# Editing an antibody Fv against TolA

The target is the cell envelope integrity protein TolA from *Rheinheimera pacifica*.

Target sequence: MIELVFSLLLAAPELEKKYEYCYKPNRCQMVNAVVYNTVLIRNQIQKFKPVLPAGLTCMVNLKLSPDGGITSISALNCDPQYSAMIIKGIVSASPFEMIPEAYSHVYDINLTISH

Starting Fv, with heavy (H:) and light (L:) chains each numbered sequentially: VH: QVQLVQSGAEVKKPGSSVKVSCKASGGSYSDQKIGWVRQAPGQGLEWVGSVRIFVDLPNYARKFQGRVTITADKSSNIAYMELTSLRFEDTAVYYCARIRFYWRRSDGPRSFSITLVWGQGTTVTVSS VL: QSALTQPPSASGSPGQSVTISCTGTYNDIGKYVSVSWYQQHAGKVPKLMIFEDSKRPSGVPDRFSGSKSGNTASLTVSGLQAEDEADYYCSSADSKNKYVVFGGGTKLTVL

In silico complex, binder last:
Amino acid sequence: MIELVFSLLLAAPELEKKYEYCYKPNRCQMVNAVVYNTVLIRNQIQKFKPVLPAGLTCMVNLKLSPDGGITSISALNCDPQYSAMIIKGIVSASPFEMIPEAYSHVYDINLTISH
Amino acid sequence: QVQLVQSGAEVKKPGSSVKVSCKASGGSYSDQKIGWVRQAPGQGLEWVGSVRIFVDLPNYARKFQGRVTITADKSSNIAYMELTSLRFEDTAVYYCARIRFYWRRSDGPRSFSITLVWGQGTTVTVSS
Amino acid sequence: QSALTQPPSASGSPGQSVTISCTGTYNDIGKYVSVSWYQQHAGKVPKLMIFEDSKRPSGVPDRFSGSKSGNTASLTVSGLQAEDEADYYCSSADSKNKYVVFGGGTKLTVL
């Protein structure tokens, strides 16, 4: 299970452009750029899903460049035995798709990874 | 602007090993991926493998698996490629390259893209 | 590892146009993967000529153009000049495993 927790998602009502996100082929909804970019990042990390033993969680801070490259990654609350494996998994998922107008809102991400 | 400076030319005997260095400067230090590409005389470009410097995460082409070791020293921004059990056909120019993988969305569908910035090359000659 | 096919050679006379093809499978240069092109003069390092299928880096003349249709990318050199004689490589990536993929190269001769 991978849950994305942004450090502080400032509401940005001035984000006018909407993006169509389809969670199933014929089930779509319109979302703002921040929500859309969050989903893109989460789905990409899930393809490289890091695995933890049951009952353990790992929190990781991830900072991104405008091109979606990783500029910083660190374990915040993670058993040292597993932190390197988790970090390598997330690095393998990079680069991430970045929507330019969302960048200032999503460039600093806290990830919570659990079994 | 990323710049790559490689170690000097090497002359080696069959059965020995070579270790080529590649120092990266002038770019982001957090997400640097350094690849190695070789080119035998009169031949095309051949992918050897890569490493992500900041996590020392190597990736090797199947042809070189078992003979190549690609490492990185995060503190110095130097990547290394070591090739063991050298043969005559390993004679080549060995390039390091900074690799950018990224997602671009232009006037069409989004695409996964790649560009390389090349080092000057290191000639490795294997002679008996 | 090479899944990109280029003709081994191409030729043209000064002032003409030459097109070099680069054909791969759907996963190599198809729907979601772009192509870069590199020029290499004898004894020199490769130089990026085209990226993102059709974009030119600063300093590359506009007589070099790139396009892509289906699984085939193309590099066109118009107004052919003697200094265009070089080897040309297409390149793409495996998006999942992050491997670099090269074509076999095309030797362009200016007649």
């Amino acid at each position: 299970m991978i849950e994305l927790v942004f450090s502080l998602l400032l509401a940005a009502p001035e984000l006018e452009k909407k993006y169509e996100y389809c969670y199933k082929p014929n089930r779509c909804q319109m979302v703002n750029a921040v929500v859309y970019n969050t989903v893109l990042i989460r789905n990409q990390i899930q393809k490289f899903k890091p695995v933890l033993p049951a009952g353990l969680t790992c929190m990781v801070n991830l900072k991104l460049s405008p091109d979606g490259g990783i500029t910083s990654i660190s374990a915040l609350n993670c058993d040292p035995q597993y932190s390197a494996m988790i970090i390598k998994g997330i690095v393998s998922a990079s680069p991430f798709e970045m929507i330019p107008e969302a960048y200032s809102h999503v460039y600093d991400i806290n990830l919570t990874i659990s079994h | 602007q990323v710049q790559l400076v490689q170690s000097g030319a090497e002359v080696k005997k069959p059965g020995s090993s070579v270790k080529v260095s590649c120092k990266a400067s002038g770019g982001s230090y957090s997400d640097q991926k350094i690849g190695w590409v070789r080119q035998a005389p009169g031949q095309g470009l051949e992918w050897v493998g890569s490493v992500r410097i900041f996590v020392d995460l190597p990736n090797y082409a199947r042809k070189f698996q078992g003979r190549v070791t690609i490492t990185a020293d995060k503190s110095s921004n130097i990547a290394y490629m070591e090739l063991t059990s050298l043969r005559f056909e390993d004679t080549a120019v060995y390039y390091c390259a900074r690799i950018r993988f990224y997602w671009r969305r232009s006037d069409g569908p989004r695409s996964f893209s790649i560009t390389l910035v090349w080092g000057q090359g290191t000639t490795v000659t294997v002679s008996s | 590892q090479s899944a990109l096919t280029q003709p081994p050679s191409a030729s043209g006379s000064p002032g003409q146009s030459v097109t070099i093809s680069c054909t791969g499978t759907y996963n190599d240069i198809g729907k979601y993967v772009s192509v870069s092109w590199y020029q290499q003069h004898a004894g020199k390092v490769p130089k990026l000529m085209i990226f993102e299928d059709s974009k030119r880096p600063s300093g590359v003349p506009d007589r070099f153009s790139g396009s892509k249709s289906g699984n085939t990318a193309s590099l066109t050199v118009s107004g052919l000049q003697a200094e265009d004689e070089a080897d040309y490589y297409c390149s793409s990536a495996d998006s999942k495993n992050k491997y670099v993929v090269f074509g076999g190269g095309t030797k362009l001769t200016v007649l």

All structures and binding outcomes here come from computation, not measurement.

## Round 1: H:Asp31Met + H:Phe101Tyr

This pair is predicted to bind more weakly than the start. H:Asp31 in CDR-H1 originally lies against target Gly69 and Ile70, with a backbone hydrogen bond to Ile70, while H:Phe101 in CDR-H3 rests on target Pro95. The variant has no reliable pose, so we cannot tell whether the longer methionine or the added hydroxyl is responsible.

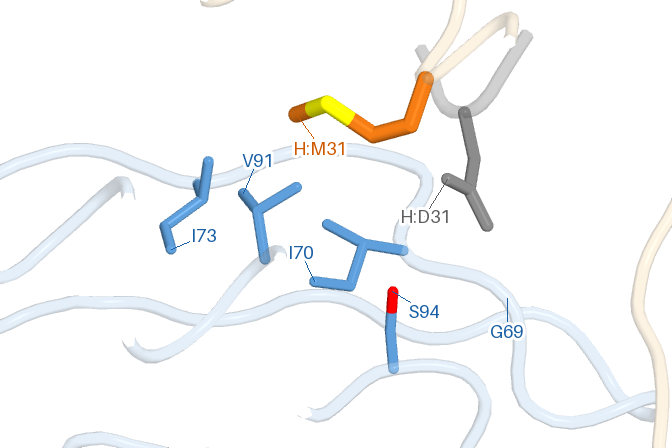
H:Asp31Met near target Gly69, Ile70 and Ser94, with the old side chain gray, the new one orange and the target blue. Each close-up shows one of several predicted models, with close polar atoms joined by dashes; the text goes by what most predictions agree on, which may be fewer bonds.

## Round 2: H:Asp31Lys + H:Phe101Met + H:Tyr102Leu + H:Arg110Glu

Predicted binding is weaker, and the placement is uncertain. Besides altering the same two positions, this removes the H:Tyr102 ring, which only grazes target Asp67 and Pro95. It also reverses the charge of H:Arg110, the salt bridge partner of target Glu97. Repulsion there is plausible but not isolated.

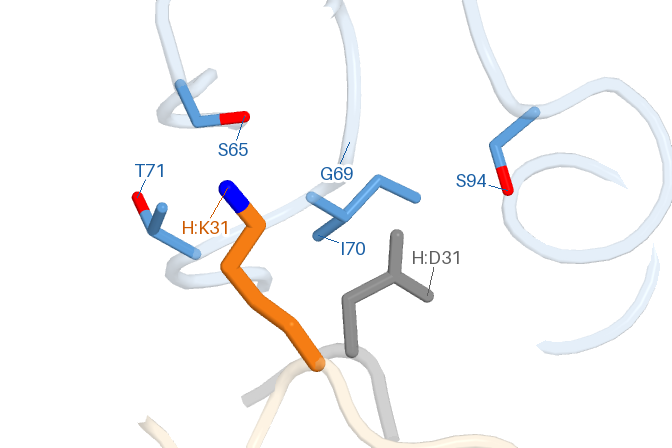
H:Asp31Lys overlaid on the earlier pose, near target Gly69, Ile70 and Thr71.

## Round 3: H:Val55Ile + H:Arg110Gly

These edits are expected to hurt. H:Val55 in CDR-H2 makes a hydrophobic contact with target Val91, where isoleucine adds bulk, and glycine at H:110 cannot pair with target Glu97. Without a dependable pose, either remains a suspect.

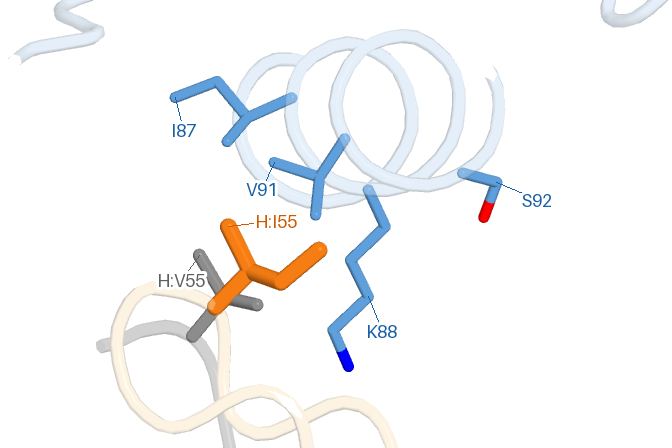
H:Val55Ile overlaid on the earlier pose, near target Lys88 and Val91.

## Round 4: H:Arg104Asn

H:Arg104Asn is predicted to bind more weakly. The arginine, in CDR-H3, has no stable target contact and the variant has no clear pose, so contacts do not explain this.

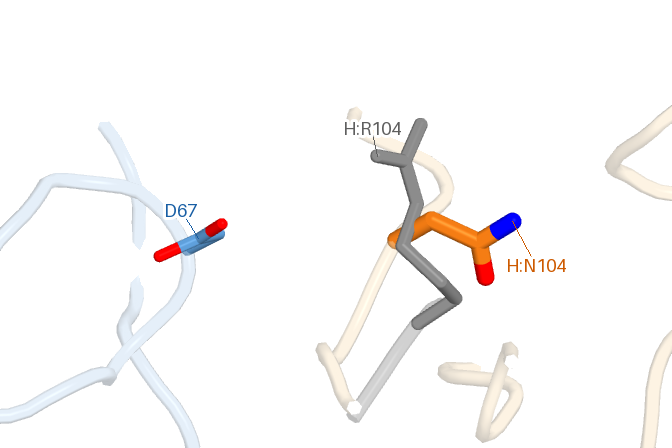
H:Arg104Asn near target Asp67.

## Round 5: H:Trp103Val

Predicted binding weakens with H:Trp103Val, and the model cannot place the Fv with confidence. The tryptophan covers target Pro95, Phe96 and Glu97 and hydrogen bonds to the Pro95 backbone. Valine has neither its broad ring nor its side-chain donor, which probably explains the loss. The starting design is still the current lead.

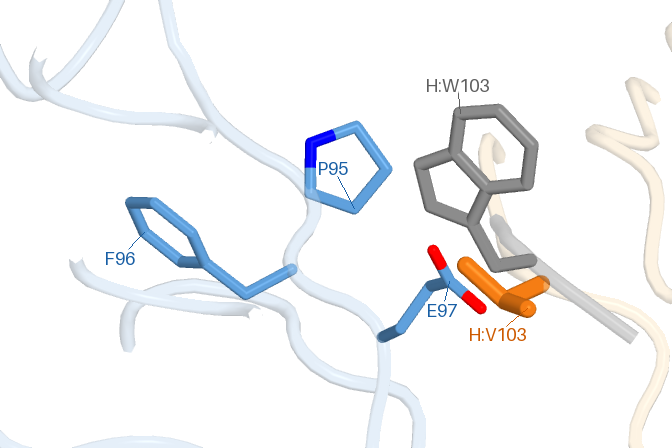
H:Trp103Val overlaid on the earlier pose, beside target Pro95, Phe96 and Glu97.

## Round 6: H:Asp31Ser + L:Ser95Lys

This pair is predicted to bind much more tightly and becomes the current lead. H:Ser31 keeps the backbone pairing with target Ile70 and adds a hydrogen bond to that residue's backbone, a job that suits a small hydroxyl. H:Arg105 gains contact with target Tyr23, while H:Ser30 stops packing against target Thr71.

Position L:95 in CDR-L3 has no lasting target contact before or after. That makes H:Ser31 the more obvious explanation, but neither edit is tested alone.

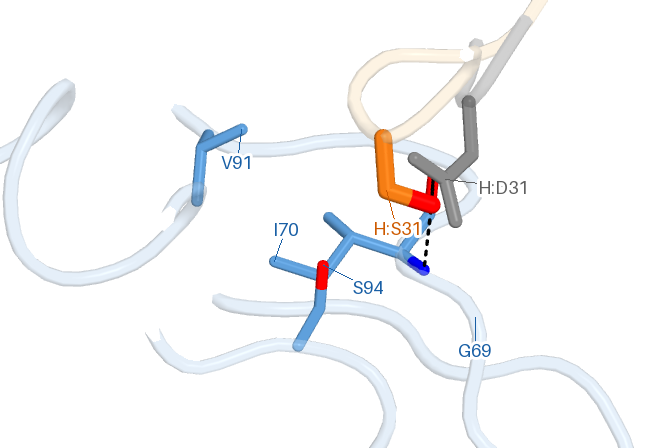
H:Asp31Ser beside target Gly69, Ile70 and Ser94.

## Round 7: H:Val55Glu + H:Tyr102Lys + H:Arg105Met + H:Arg110Tyr

Predicted binding is far weaker, with no trustworthy pose. In the current lead, H:Val55 touches target Lys88 and Val91, and H:Tyr102 lies on target Asp67. Both arginines form salt bridges with target Glu97, and H:Arg110 also reaches target Glu16. Removing those charges while putting an acid beside a hydrophobic valine offers several possible causes.

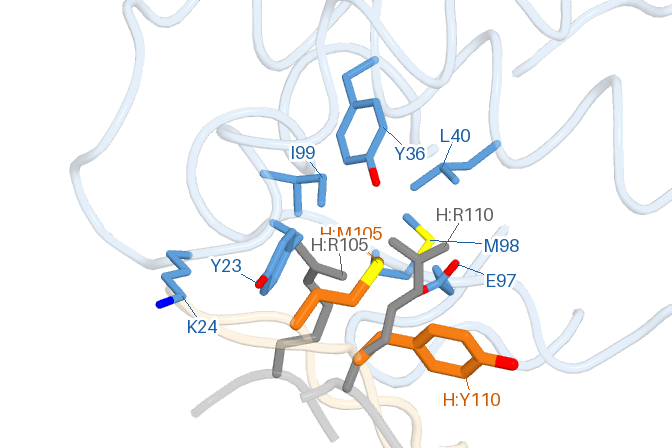
H:Arg105Met + H:Arg110Tyr overlaid on the earlier pose, near target Tyr23, Tyr36 and Glu97.

## Round 8: H:Phe112Leu

H:Phe112Leu is expected to help, and it joins the current lead. The phenylalanine rests on target Pro95, whereas leucine has no consistent target contact. Meanwhile, H:Trp103 gains packing with target Phe96, and H:Arg105 gains a salt bridge to target Glu20. The benefit may be indirect, with the smaller side chain letting CDR-H3 settle differently.

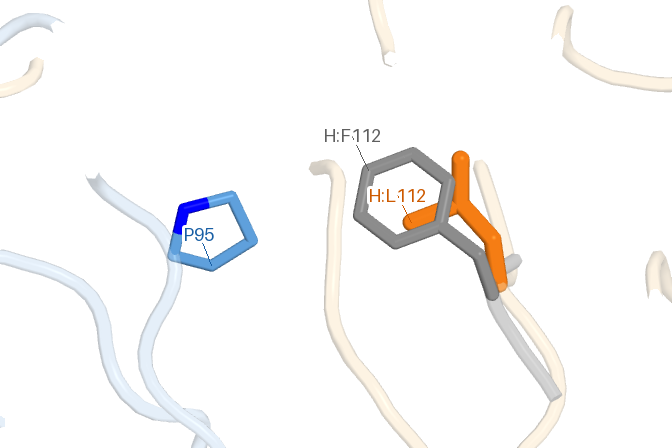
H:Phe112Leu near target Pro95.

## Round 9: H:Val55Asp + H:Arg110Ile

This variant is predicted to bind much more weakly, and its pose is unresolved. Aspartate brings charge to the contact with target Lys88 and Val91. Isoleucine cannot form H:Arg110's salt bridges to target Glu16 and Glu97, although it removes a positive charge near target Lys47. Both positions change together again, so their effects remain entangled.

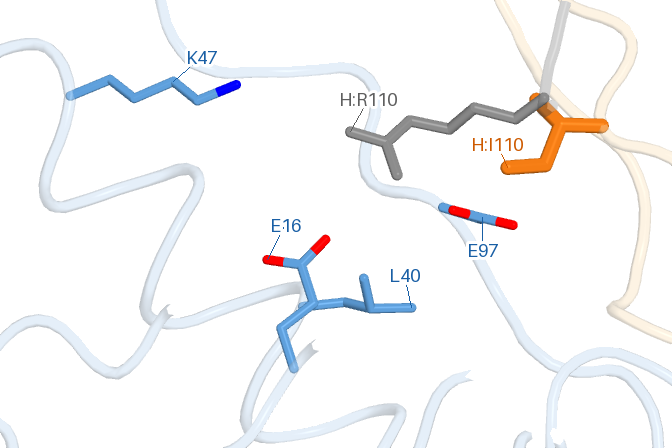
H:Arg110Ile overlaid on the earlier pose, near target Glu16, Lys47 and Glu97.

## Round 10: H:Ser28Thr + H:Ser30Val + H:Arg105Asp + H:Asp107Ser

This set is expected to hurt substantially. H:Ser30 hydrogen bonds to the backbones of target Ile70 and Ile73, whereas valine merely touches Ile70. The neighboring H:Ser31 also loses its backbone pairing. Position H:28 makes no steady contact either way.

In CDR-H3, H:Arg105Asp gives up salt bridges to target Glu20 and Glu97, and H:Asp107Ser gives up the one to target Lys24. The damage probably spans both loops.

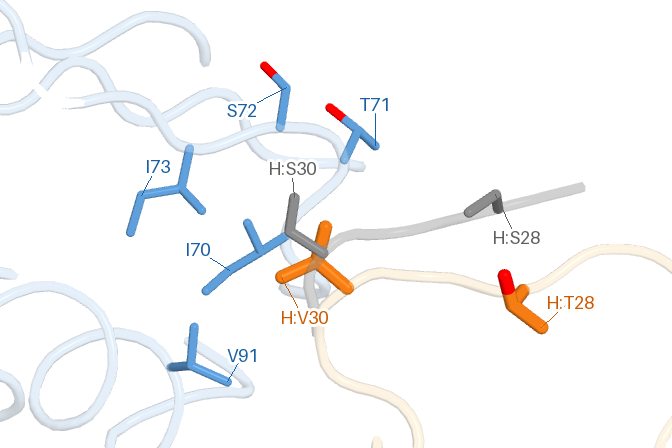
H:Ser28Thr + H:Ser30Val near target Ile70, Thr71, Ser72 and Ile73.

## Round 11: H:Ser30Val

On its own, H:Ser30Val makes predicted binding weaker. Valine lies against target Ile70 and Ile73, but the serine's hydrogen bonds are gone, as is the salt bridge from H:Arg110 to target Glu16. In this setting, hydrophobic contact apparently does not repay the lost polar bonds.

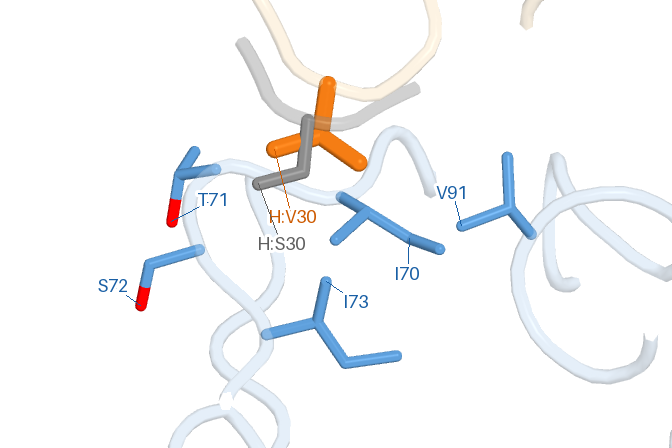
H:Ser30Val beside target Ile70, Ser72 and Ile73.

## Round 12: H:Ser28Thr + H:Ser30Val + H:Gln32Asp + H:Arg52Tyr

Predicted binding is stronger, and all four edits enter the current lead. In CDR-H2, H:Arg52 touches target Val91 and hydrogen bonds to Ser94. Tyrosine instead sits against target Val91 and Ser92, a helical surface that may suit a ring. Positions H:28 and H:32 form no steady contacts.

This time H:Val30 retains the backbone bond to target Ile70, so its effect seems to depend on the accompanying edits. H:Tyr29 gains contact with target Ser65 and Gly69, and H:Leu112 with Pro95. The improvement comes despite lost salt bridges from H:Arg100 to target Asp67 and from H:Arg105 to target Glu20. No single edit can be credited.

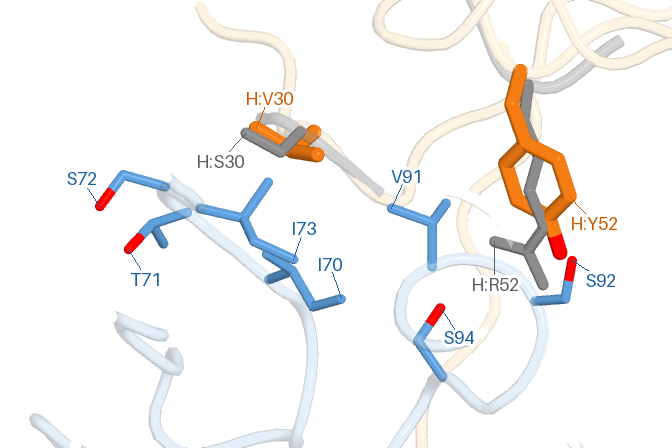
H:Ser30Val + H:Arg52Tyr near target Ile70, Val91, Ser92 and Ser94.

## Round 13: H:Tyr29Gly + H:Leu57Ile

With this pair, predicted binding is far weaker. H:Tyr29 spans target Ser65, Gly69 and Thr71, while glycine only brushes Ile70, and H:Ser31 loses its backbone pairing. H:Ile57 touches target Lys88 just as leucine does. The likelier cause is therefore the missing ring, perhaps compounded by a more flexible CDR-H1.

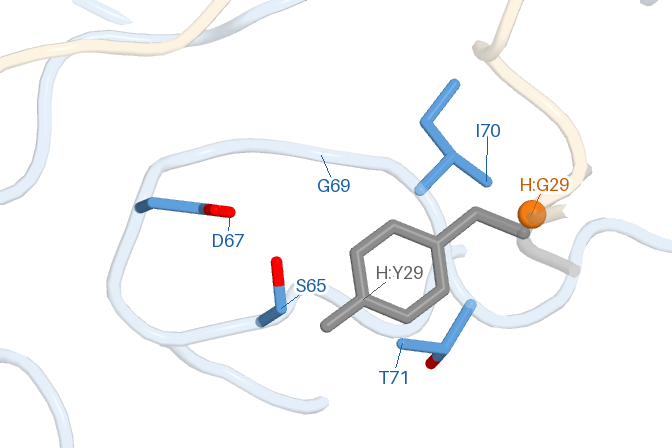
H:Tyr29Gly near target Ser65, Gly69, Ile70 and Thr71.

## Round 14: H:Ser31Asp + H:Ile99Val + H:Thr115Ser + L:Tyr99Gln

Predicted binding is essentially unchanged, so the current lead stays. H:Asp31 loses the backbone-to-backbone bond with target Ile70, but still hydrogen bonds to that backbone and adds a bond to target Ser94. H:Arg100 regains its salt bridge to target Asp67, and the other edited positions make no stable contacts. Gains and losses may cancel, suggesting that serine is not essential at H:31.

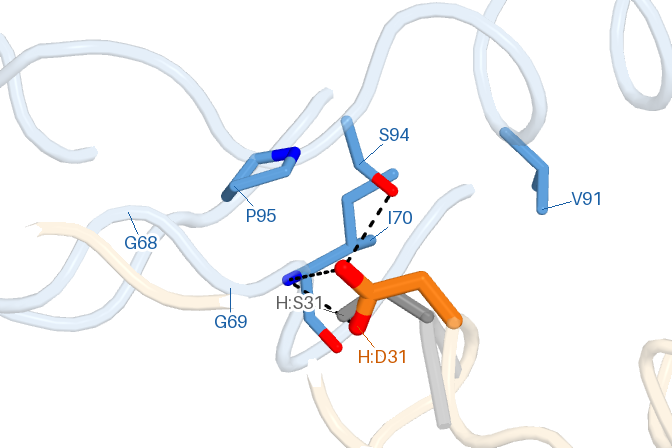
H:Ser31Asp beside target Gly69, Ile70 and Ser94.

## What the predictions favor against TolA

The best design comes from round 12 and carries H:Ser28Thr + H:Ser30Val + H:Asp31Ser + H:Gln32Asp + H:Arg52Tyr + H:Phe112Leu + L:Ser95Lys. It has a confidently modelled interface and is predicted to bind much more tightly than the start.

Final sequence: VH: QVQLVQSGAEVKKPGSSVKVSCKASGGTYVSDKIGWVRQAPGQGLEWVGSVYIFVDLPNYARKFQGRVTITADKSSNIAYMELTSLRFEDTAVYYCARIRFYWRRSDGPRSLSITLVWGQGTTVTVSS VL: QSALTQPPSASGSPGQSVTISCTGTYNDIGKYVSVSWYQQHAGKVPKLMIFEDSKRPSGVPDRFSGSKSGNTASLTVSGLQAEDEADYYCSSADKKNKYVVFGGGTKLTVL

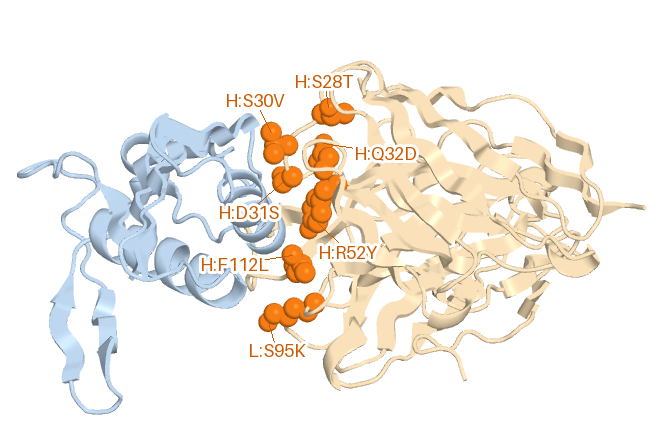
The final complex, with the target pale blue, the binder pale orange and side chains that differ from the start as orange spheres.

Around target Ile70, the predictions favor backbone pairing through H:30 and H:31, a small polar side chain at H:31 and a ring at H:29. Valine at H:30 is favored only in combination. The helix bearing target Lys88, Val91 and Ser92 appears to suit the uncharged surfaces of H:Tyr52, H:Val55 and H:Leu57.

Near target Pro95, keep the large aromatic H:Trp103, supported by H:Phe101, and prefer leucine to phenylalanine at H:112. H:Tyr102 covers target Asp67, while L:Lys98 donates hydrogen bonds to the backbones of target Ser92 and Ser94.

Avoid H:Trp103Val and H:Arg104Asn, each predicted to hurt alone. Be wary of glycine at H:29, long side chains at H:31, acids at H:55 and replacing H:Arg105 or H:Arg110. Those warnings rest only on combined edits, and the arginines' salt bridges do not persist in the final model.